Scientist: The target is Gibberellin regulated protein, from Mesangiospermae: MLSEKAKELENPSGPIHKEGGEGSLTIGQCPAACNVRCSATSHKKPCLFYCNYCCNKCLCVPSGTYGHKEECPCYNNWKTQEGGPKCP

The starting antibody Fv, with its heavy chain (HC) and light chain (LC) each numbered sequentially, is: VH: QVQLVQSGAEVKKPGASVKVSCRASGYNIKEYFTSWVRQAPGQGLEWMGWIDAKFDVTDYSQKLQGRVTMTTDTSTNTVYMELRTLQSDDTAVYYCARIRLMLGPSSKQDRTPVWGQGTTVTVSS VL: DVVMTQSPLSLPVTLGQPASISCRSSQSLLDDDGDNLLNWFQQGPGQSPRRLIYKASNRDSGVPDRFSGSGSGTDFTLKISRVEAEDVGVYYCMQSFDFTSTFGGGTKVEIK

In silico complex, binder last:
């Protein structure tokens, strides 16, 4: 895990899967990661809210603006509330 | 028993505002989204927006953005919809509904929508 | 916003015969979990709408099995295998792909 994080900057061959997806970010990094995640939607306010809500629980945000949720299994399966939206 | 009970019919003049209440019983509004949908006479259904009462997060249809505000009072388990600057084409039946807008990972958690009885709002000179 | 187009607008049908209603979206409703986020609603005269189908093909609780939904991406179909008198009303598709929802224009089913 620690060597994978160090190698991520030097020679990434693709998405880096962290153990469980939790802990790949700090809570302080969630806003910036979610700004990127939500950069393509016209529904930024709800996107940013739920992205940060899920990131604060899972400490992971999938790459890009859509898809790639397999990078963050916790995020992909996190319930925002009963009957609520998916993590964006 | 789960139900949504809306406030009574309203008659308004152009330029006025209307605030429709939607009281839930049998469940806590903080645990579900509440959507608002309207239907003008002889016309189809038009989605207006939703509110997440747990986090006080809203999103409104682009057509109504700037004229509509949705709020909640969790102590009375009630959702409100206010539409401002009314015009004659705002004459409609207004529904609140517990509708899942986005589905979670499991279909087992997809609850059947619950609708209020509707509130008729008439906008006339 | 996503535009939903239904056809036909009016569908007179003989009791006991099948009915088919089409719905097309201006963009794909297929999400990254493989679900088509398309719903079908039925509204009888003077009544609140009732959901029939969610995720394109799943019947809601209490919905008769004569109703079925199909389709993927941008093209969806609601079928009634044998129309009964109680099926009279207006049918709407509704997308729930994004944080917003939009309804189709409706299809009025009536007995001829």
């Amino acid at each position: 895990m620690l060597s994978e994080k160090a190698k991520e900057l030097e020679n990434p061959s693709g998405p880096i899967h962290k153990e469980g997806g939790e802990g790949s970010l700090t809570i302080g990094q969630c806003p910036a990661a979610c700004n990127v995640r939500c950069s393509a939607t016209s529904h930024k306010k709800p996107c940013l809210f739920y992205c940060n809500y899920c990131c604060n629980k899972c400490l992971c945000v999938p790459s890009g603006t859509y898809g790639h949720k397999e990078e963050c299994p916790c995020y992909n399966n996190w319930k925002t509330q009963e009957g609520g939206p998916k993590c964006p | 028993q789960v139900q949504l009970v809306q406030s009574g019919a309203e008659v308004k003049k152009p330029g006025a505002s209307v605030k429709v209440s939607c009281r839930a019983s049998g469940y806590n509004i903080k645990e579900y989204f509440t959507s608002w949908v309207r239907q003008a006479p002889g016309q189809g259904l038009e989605w207006m927006g939703w509110i997440d009462a747990k986090f006080d997060v809203t999103d409104y249809s682009q057509k109504l953005q700037g004229r509509v505000t949705m709020t909640t009072d969790t102590s009375t388990n009630t959702v409100y919809m206010e539409l401002r600057t009314l015009q004659s084409d705002d004459t409609a039946v207004y529904y609140c509904a517990r509708i899942r807008l986005m589905l979670g990972p499991s279909s087992k958690q997809d609850r059947t929508p619950v609708w209020g009885q509707g509130t008729t709002v008439t906008v006339s000179s | 916003d996503v535009v939903m187009t239904q056809s036909p607008l009016s569908l007179p049908v003989t009791l006991g015969q099948p009915a088919s209603i089409s719905c097309r979206s201006s963009q794909s409703l297929l999400d990254d979990d493989g679900d088509n986020l398309l719903n079908w609603f039925q509204q009888g005269p003077g009544q609140s709408p009732r959901r029939l189908i969610y995720k394109a093909s799943n019947r809601d609780s209490g919905v008769p099995d004569r109703f079925s939904g199909s389709g993927s991406g941008t093209d969806f179909t609601l079928k009634i295998s044998r129309v009964e008198a109680e099926d009279v009303g207006v049918y709407y598709c509704m997308q729930s792909f994004d944080f917003t929802s939009t309804f189709g224009g409706g299809t009025k089913v009536e007995i001829k």

Colleague: Every structure and binding outcome here comes from computation, not from experiment.

Scientist: What does HC Phe33Asp do? That CDR-H1 ring rests against the target's Tyr50, Gln81 and Pro85.

Colleague: Predicted binding is essentially unchanged, so Phe33 stays. The pose shifts and the aspartate forms a salt bridge with target Lys86, which may offset the lost packing.

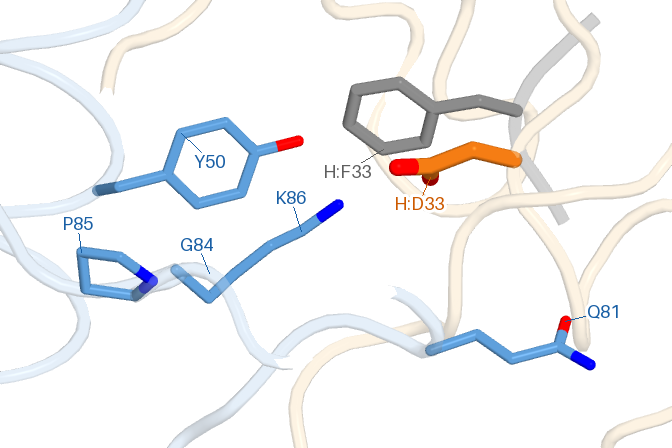
HC Phe33Asp near target Tyr50, Gln81, Pro85 and Lys86, with the old side chain gray, the new one orange and target residues blue. These views use one predicted model apiece and draw its polar contacts as dashes; some don't hold up in repeat predictions, and the text doesn't count them.

Scientist: And HC Glu31Met + Asp52Asn + Gln109Asp? Asp52 in CDR-H2 hydrogen-bonds to target Tyr50 and Gln81, Glu31 grazes Gln81 and Glu82, and Gln109 has no lasting contact.

Colleague: This mutant is expected to be a much weaker binder. It has no reliable docking position. Asparagine may accept those hydrogen bonds less well than aspartate, but any of the three could be responsible.

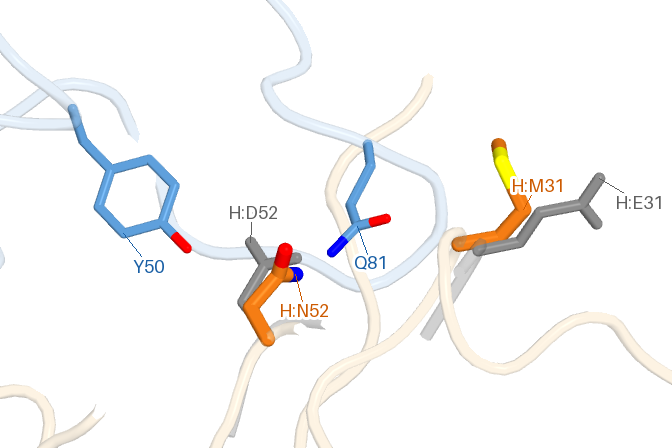
HC Asp52Asn and Glu31Met laid onto the earlier pose, beside target Tyr50 and Gln81.

Scientist: What about HC Asp52Asn + Arg100Gln + Gly104Ser? In CDR-H3, Arg100 hydrogen-bonds to the backbone of target Gly83, and Gly104 brushes Lys86.

Colleague: Predicted binding is reduced, and the placement is again uncertain. Sharing Asp52Asn with the previous mutant makes that mutation a suspect, without isolating it.

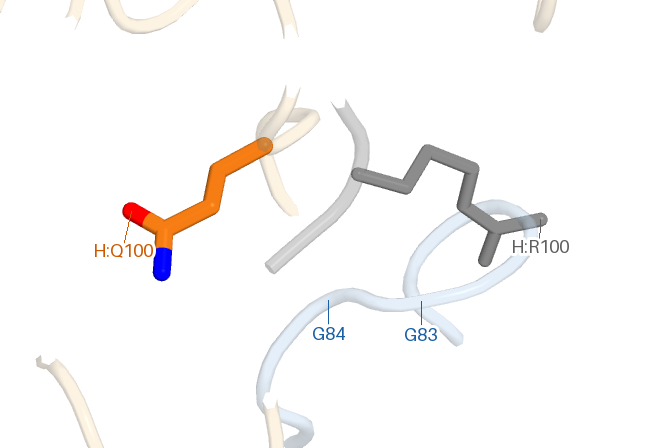
HC Arg100Gln near target Gly83 and Gly84.

Scientist: Take HC Glu31Tyr + HC Asp59Leu + LC Asp98Ser. Only Asp59, in CDR-H2, has firm contacts, hydrogen-bonding to target His43 and lying against Pro46.

Colleague: The set is predicted to be tolerated, with no gain to carry forward. Leu59 touches just Pro46, HC Val57 loses that proline, and the other two new residues make no stable contact. The His43 hydrogen bond looks dispensable.

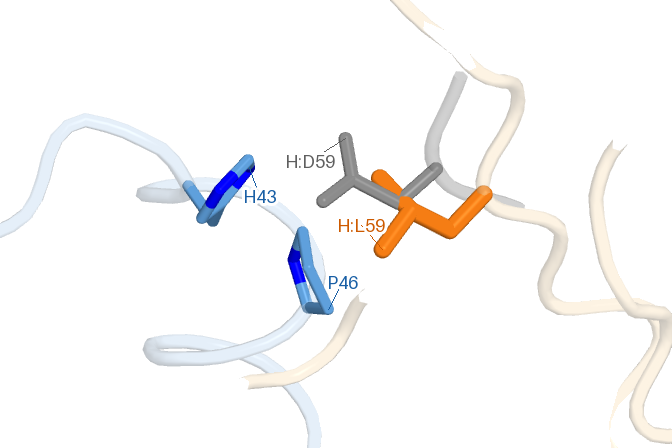
HC Asp59Leu beside target His43 and Pro46.

Scientist: How does HC Phe55Tyr fare? This CDR-H2 ring meets Phe49 and Tyr53 on a target helix.

Colleague: Predicted binding stays about level, and the mutation isn't kept. Tyrosine preserves both contacts and adds a hydrogen bond to Tyr53, which perhaps only repays the water its hydroxyl gives up.

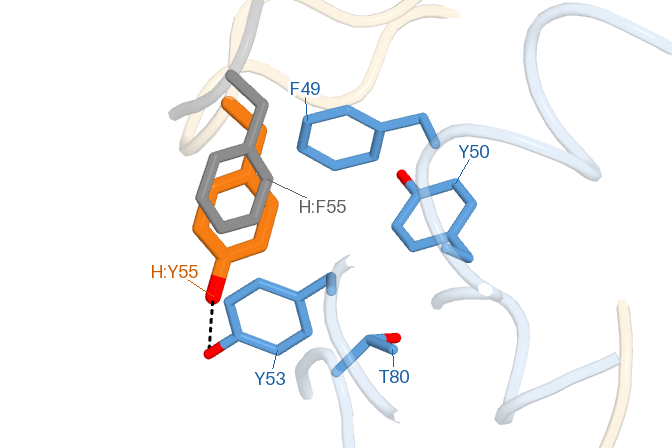
HC Phe55Tyr with target Phe49, Tyr50, Tyr53 and Thr80.

Scientist: Consider HC Tyr32Trp + Asp59Glu + Arg111Met. Tyr32 leans on target Glu82, Arg111 skims it, and Asp59 holds His43.

Colleague: They are predicted to be tolerated, leaving the best design so far in place. In a shifted pose, Trp32 loses its contact and Met111 grazes Gln81. Glu59 still hydrogen-bonds to His43, so either acid seems to fit.

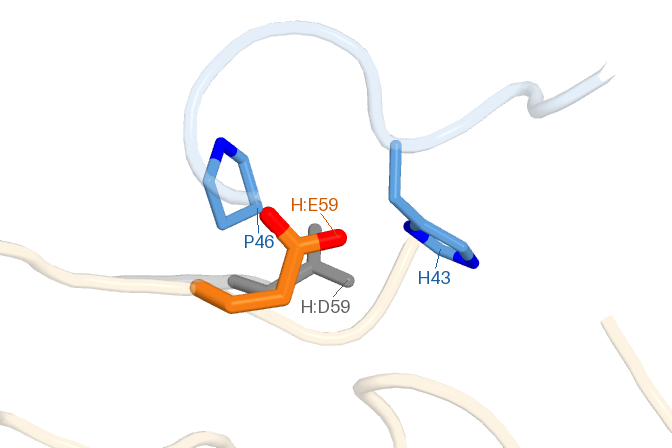
HC Asp59Glu beside target His43 and Pro46.

Scientist: What happens with HC Asp59Leu + LC Leu30Val + LC Phe99Val? Leu30 brushes target Tyr66, while Phe99 in CDR-L3 nestles among Pro46, Cys47, Tyr50, Pro85 and Pro88.

Colleague: The combination is predicted to be damaging, and no dependable pose emerges. Asp59Leu was tolerated in another mutant, which points toward the LC mutations. Valine is plausibly too small to fill the ring's hydrophobic site.

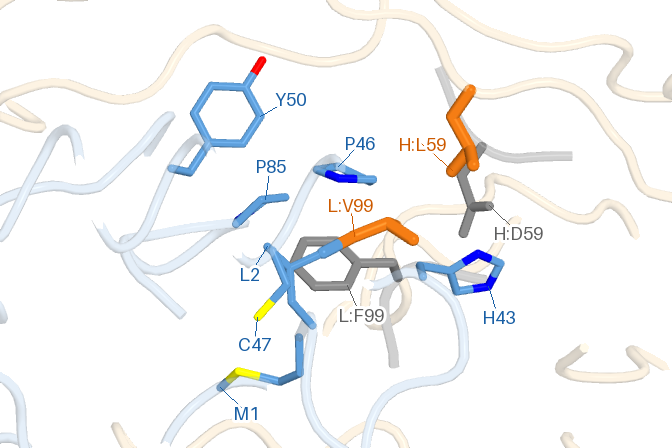
LC Phe99Val and HC Asp59Leu among target His43, Pro46, Cys47, Tyr50 and Pro85.

Scientist: And HC Ile99Ser + HC Ser107Asn + LC Thr100Arg? Only Thr100, in CDR-L3, stays in touch with the target, at His43.

Colleague: Expect a weaker binder from that prediction, with its position unresolved. Arginine might crowd His43, or serine might undermine the base of CDR-H3, but the two can't be separated.

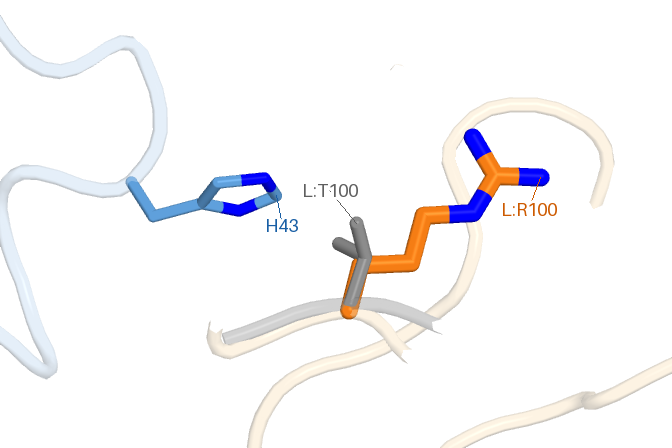
LC Thr100Arg beside target His43.

Scientist: What about LC Phe99Trp alone, at the ring surrounded by the target's three prolines, Cys47 and Tyr50?

Colleague: Predicted binding is improved, making this the best design so far. Tryptophan keeps all those partners and also reaches His43. Its broader face probably fills the site more completely, and prolines stack well against aromatic rings.

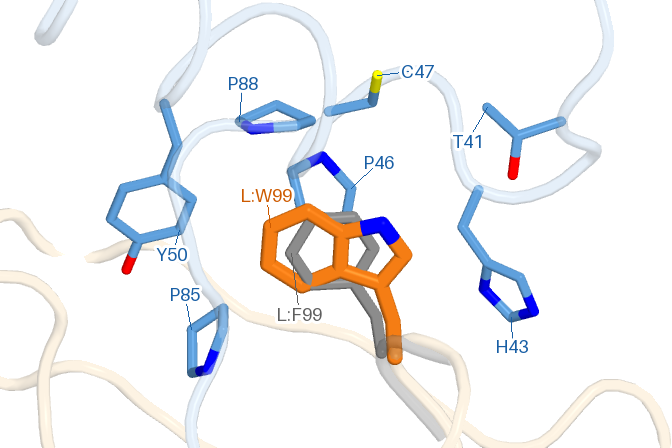
LC Phe99Trp among target His43, Pro46, Cys47, Tyr50, Pro85 and Pro88.

Scientist: On that background, how does HC Val57Tyr + HC Leu101Phe + LC Ser96Arg do? Val57 sits against target Pro46, Phe49 and Tyr50. Leu101 grazes Gln81 and Glu82, and Ser96 grazes Gly83.

Colleague: Predicted binding is reduced. Tyr57 hydrogen-bonds to the backbone of target Lys45 but loses Tyr50, while Phe101 and Arg96 find no regular partner. All three are bulkier, so poor fit is possible at any of them.

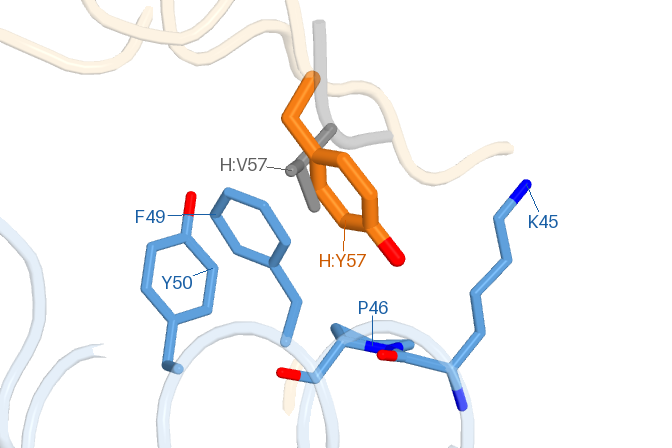
HC Val57Tyr with target Lys45, Pro46, Phe49 and Tyr50.

Scientist: Does HC Glu31Asp matter? That CDR-H1 glutamate now has no consistent target contact.

Colleague: Predicted binding is unchanged, so Glu31 remains. Aspartate doesn't engage the target either, which likely explains it, although HC Leu103 picks up target Tyr53.

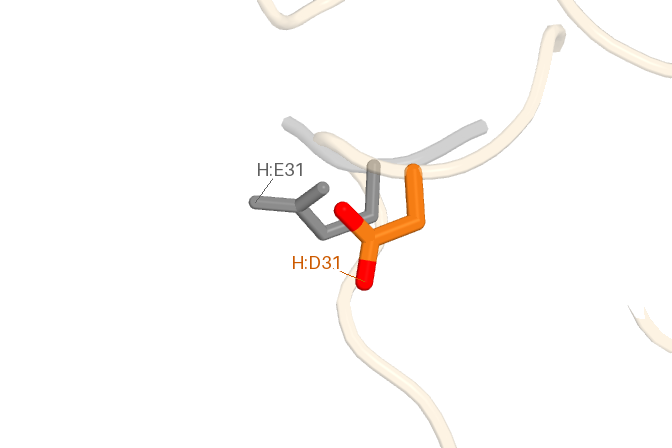
HC Glu31Asp, with no target residue close enough to draw.

Scientist: Take HC Asp52Pro + LC Asp33Asn + LC Phe97Leu. Asp52 hydrogen-bonds to target Tyr50, Asp33 in CDR-L1 pairs with Lys86, and Phe97 rests on Tyr66.

Colleague: This is predicted to be severely damaging. No trustworthy pose remains. Proline can't reproduce the side-chain hydrogen bond and may distort CDR-H2, but a salt bridge and an aromatic ring disappear along with it.

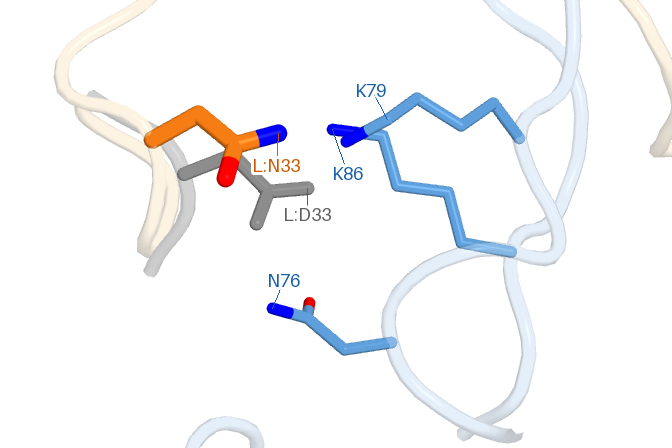
LC Asp33Asn laid onto the earlier pose, near target Asn76, Lys79 and Lys86.

Scientist: What of HC Arg100Thr + LC Tyr54Ile + LC Asp98Gly? Arg100 now only skims target Gly84 and Pro85, framework Tyr54 lies against Glu82, and Asp98 has no stable partner.

Colleague: The mutant is expected to be a stronger binder and becomes the best design so far. The pose shifts, none of the new residues holds a contact, and HC Phe33 loses target Tyr50. The contacts don't explain the gain, though smaller side chains might let the binder settle differently.

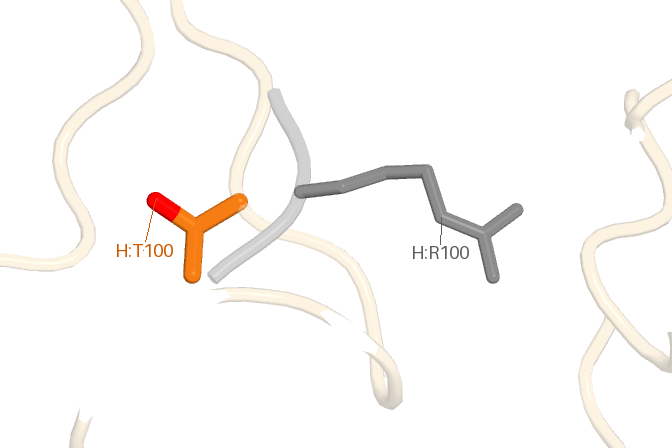
HC Arg100Thr, with the old binder laid onto the new pose and no target residue close enough to draw.

Scientist: From there, what about HC Phe55His + HC Ile99Leu + LC Asp33Asn? Phe55 touches target Phe49, Tyr50 and Tyr53, Ile99 has no persistent contact, and Asp33 makes the Lys86 salt bridge.

Colleague: Together they are predicted to be advantageous, and all are carried forward. His55 keeps Phe49 and Tyr53, Leu99 brushes Glu82, and Asn33 trades the salt bridge for a hydrogen bond to Asn76. As the pose moves, HC Phe33 and Trp50 gain target Tyr50, and Trp50 also gains Pro85. That added packing may be the benefit, but no single mutation can be credited.

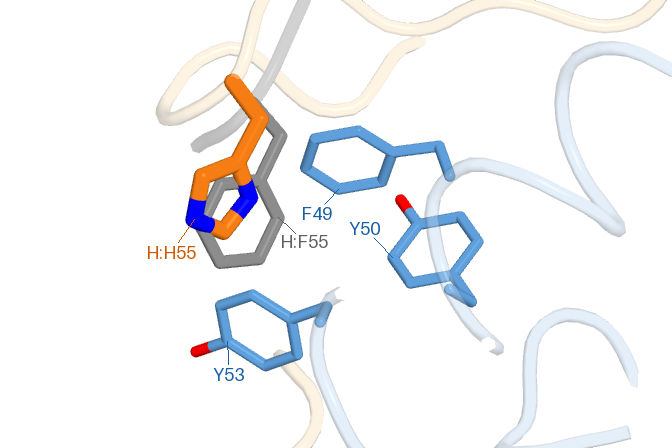
HC Phe55His with target Phe49, Tyr50 and Tyr53.

Scientist: And HC Pro105Met? That CDR-H3 proline rests against target Trp78.

Colleague: It is predicted to be tolerated, but isn't adopted. Methionine lets go of Trp78, suggesting that contact contributes little.

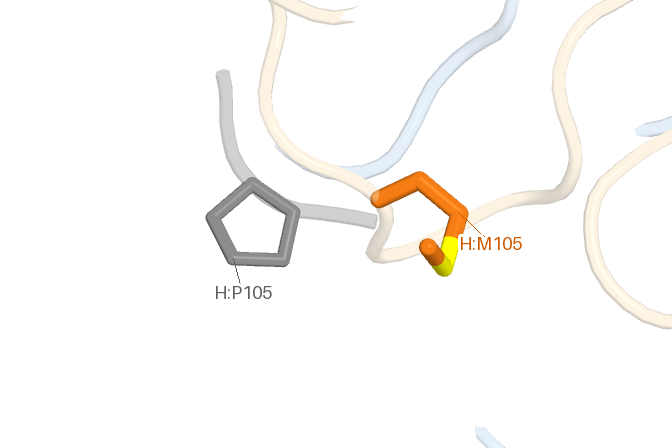
HC Pro105Met, with the old binder laid onto the new pose and no target residue close enough to draw.

Scientist: What does LC Trp99Glu do? The tryptophan contacts target His43, Pro46, Cys47, Tyr50, Pro85 and Pro88.

Colleague: Predicted binding is sharply reduced. Glutamate hydrogen-bonds to Thr41 and Ser42 and still touches His43, but abandons the hydrophobic site. HC Leu101 gains Gln81, while HC Trp50 loses Pro46 and LC Asn39 and Ile54 lose Glu82. Polar bonds at the edge apparently can't replace the buried ring.

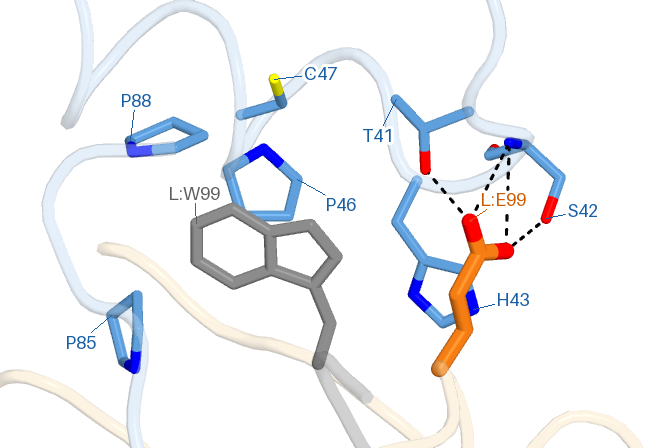
LC Trp99Glu with target Thr41, Ser42, His43, Pro46, Cys47, Pro85 and Pro88.

Scientist: Which design comes out best overall?

Colleague: The one with HC Phe55His + Ile99Leu + Arg100Thr and LC Asp33Asn + Tyr54Ile + Asp98Gly + Phe99Trp. It is expected to be a much stronger binder than the starting Fv, with moderate confidence in its modelled interface: VH: QVQLVQSGAEVKKPGASVKVSCRASGYNIKEYFTSWVRQAPGQGLEWMGWIDAKHDVTDYSQKLQGRVTMTTDTSTNTVYMELRTLQSDDTAVYYCARLTLMLGPSSKQDRTPVWGQGTTVTVSS VL: DVVMTQSPLSLPVTLGQPASISCRSSQSLLDDNGDNLLNWFQQGPGQSPRRLIIKASNRDSGVPDRFSGSGSGTDFTLKISRVEAEDVGVYYCMQSFGWTSTFGGGTKVEIK

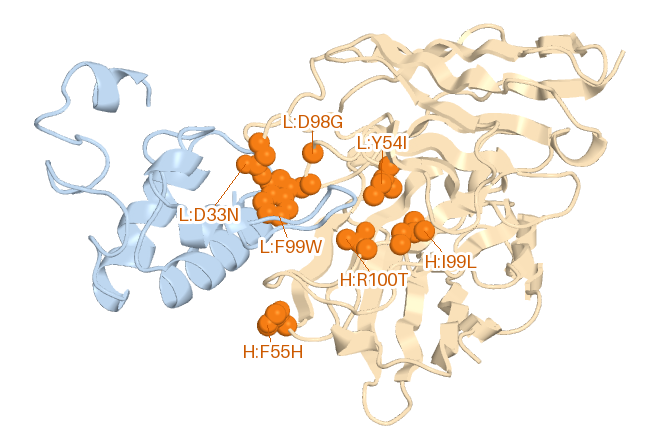
The whole final complex, with the target pale blue, the binder pale orange and side chains that differ from the start as orange spheres.

Scientist: So what does this target want from a binder?

Colleague: The predictions most clearly favor a large aromatic at LC 99, ideally tryptophan, between the target's Pro46, Cys47 and Tyr50 helix and its Pro85 and Pro88 loop. HC Phe33, Trp50, Val57 and Leu103 extend that hydrophobic cover, and HC 55 accepts several kinds of ring against Phe49 and Tyr53. They also favor keeping HC Asp52 for its bond to Tyr50, although it was never changed alone.

Around that core, LC Asp32 pairs with target Lys69, HC Arg111 pairs with Glu82, and LC Asn39 and Ser96 hydrogen-bond to the Glu82 backbone, though their individual worth is unknown. HC 31, 59 and 105 look permissive, and the Lys86 salt bridge seems optional. The predictions argue against an acid at LC 99 and, less firmly, against a small residue there or added bulk at HC 57 and LC 96. Above all, they discourage trading core packing for peripheral hydrogen bonds.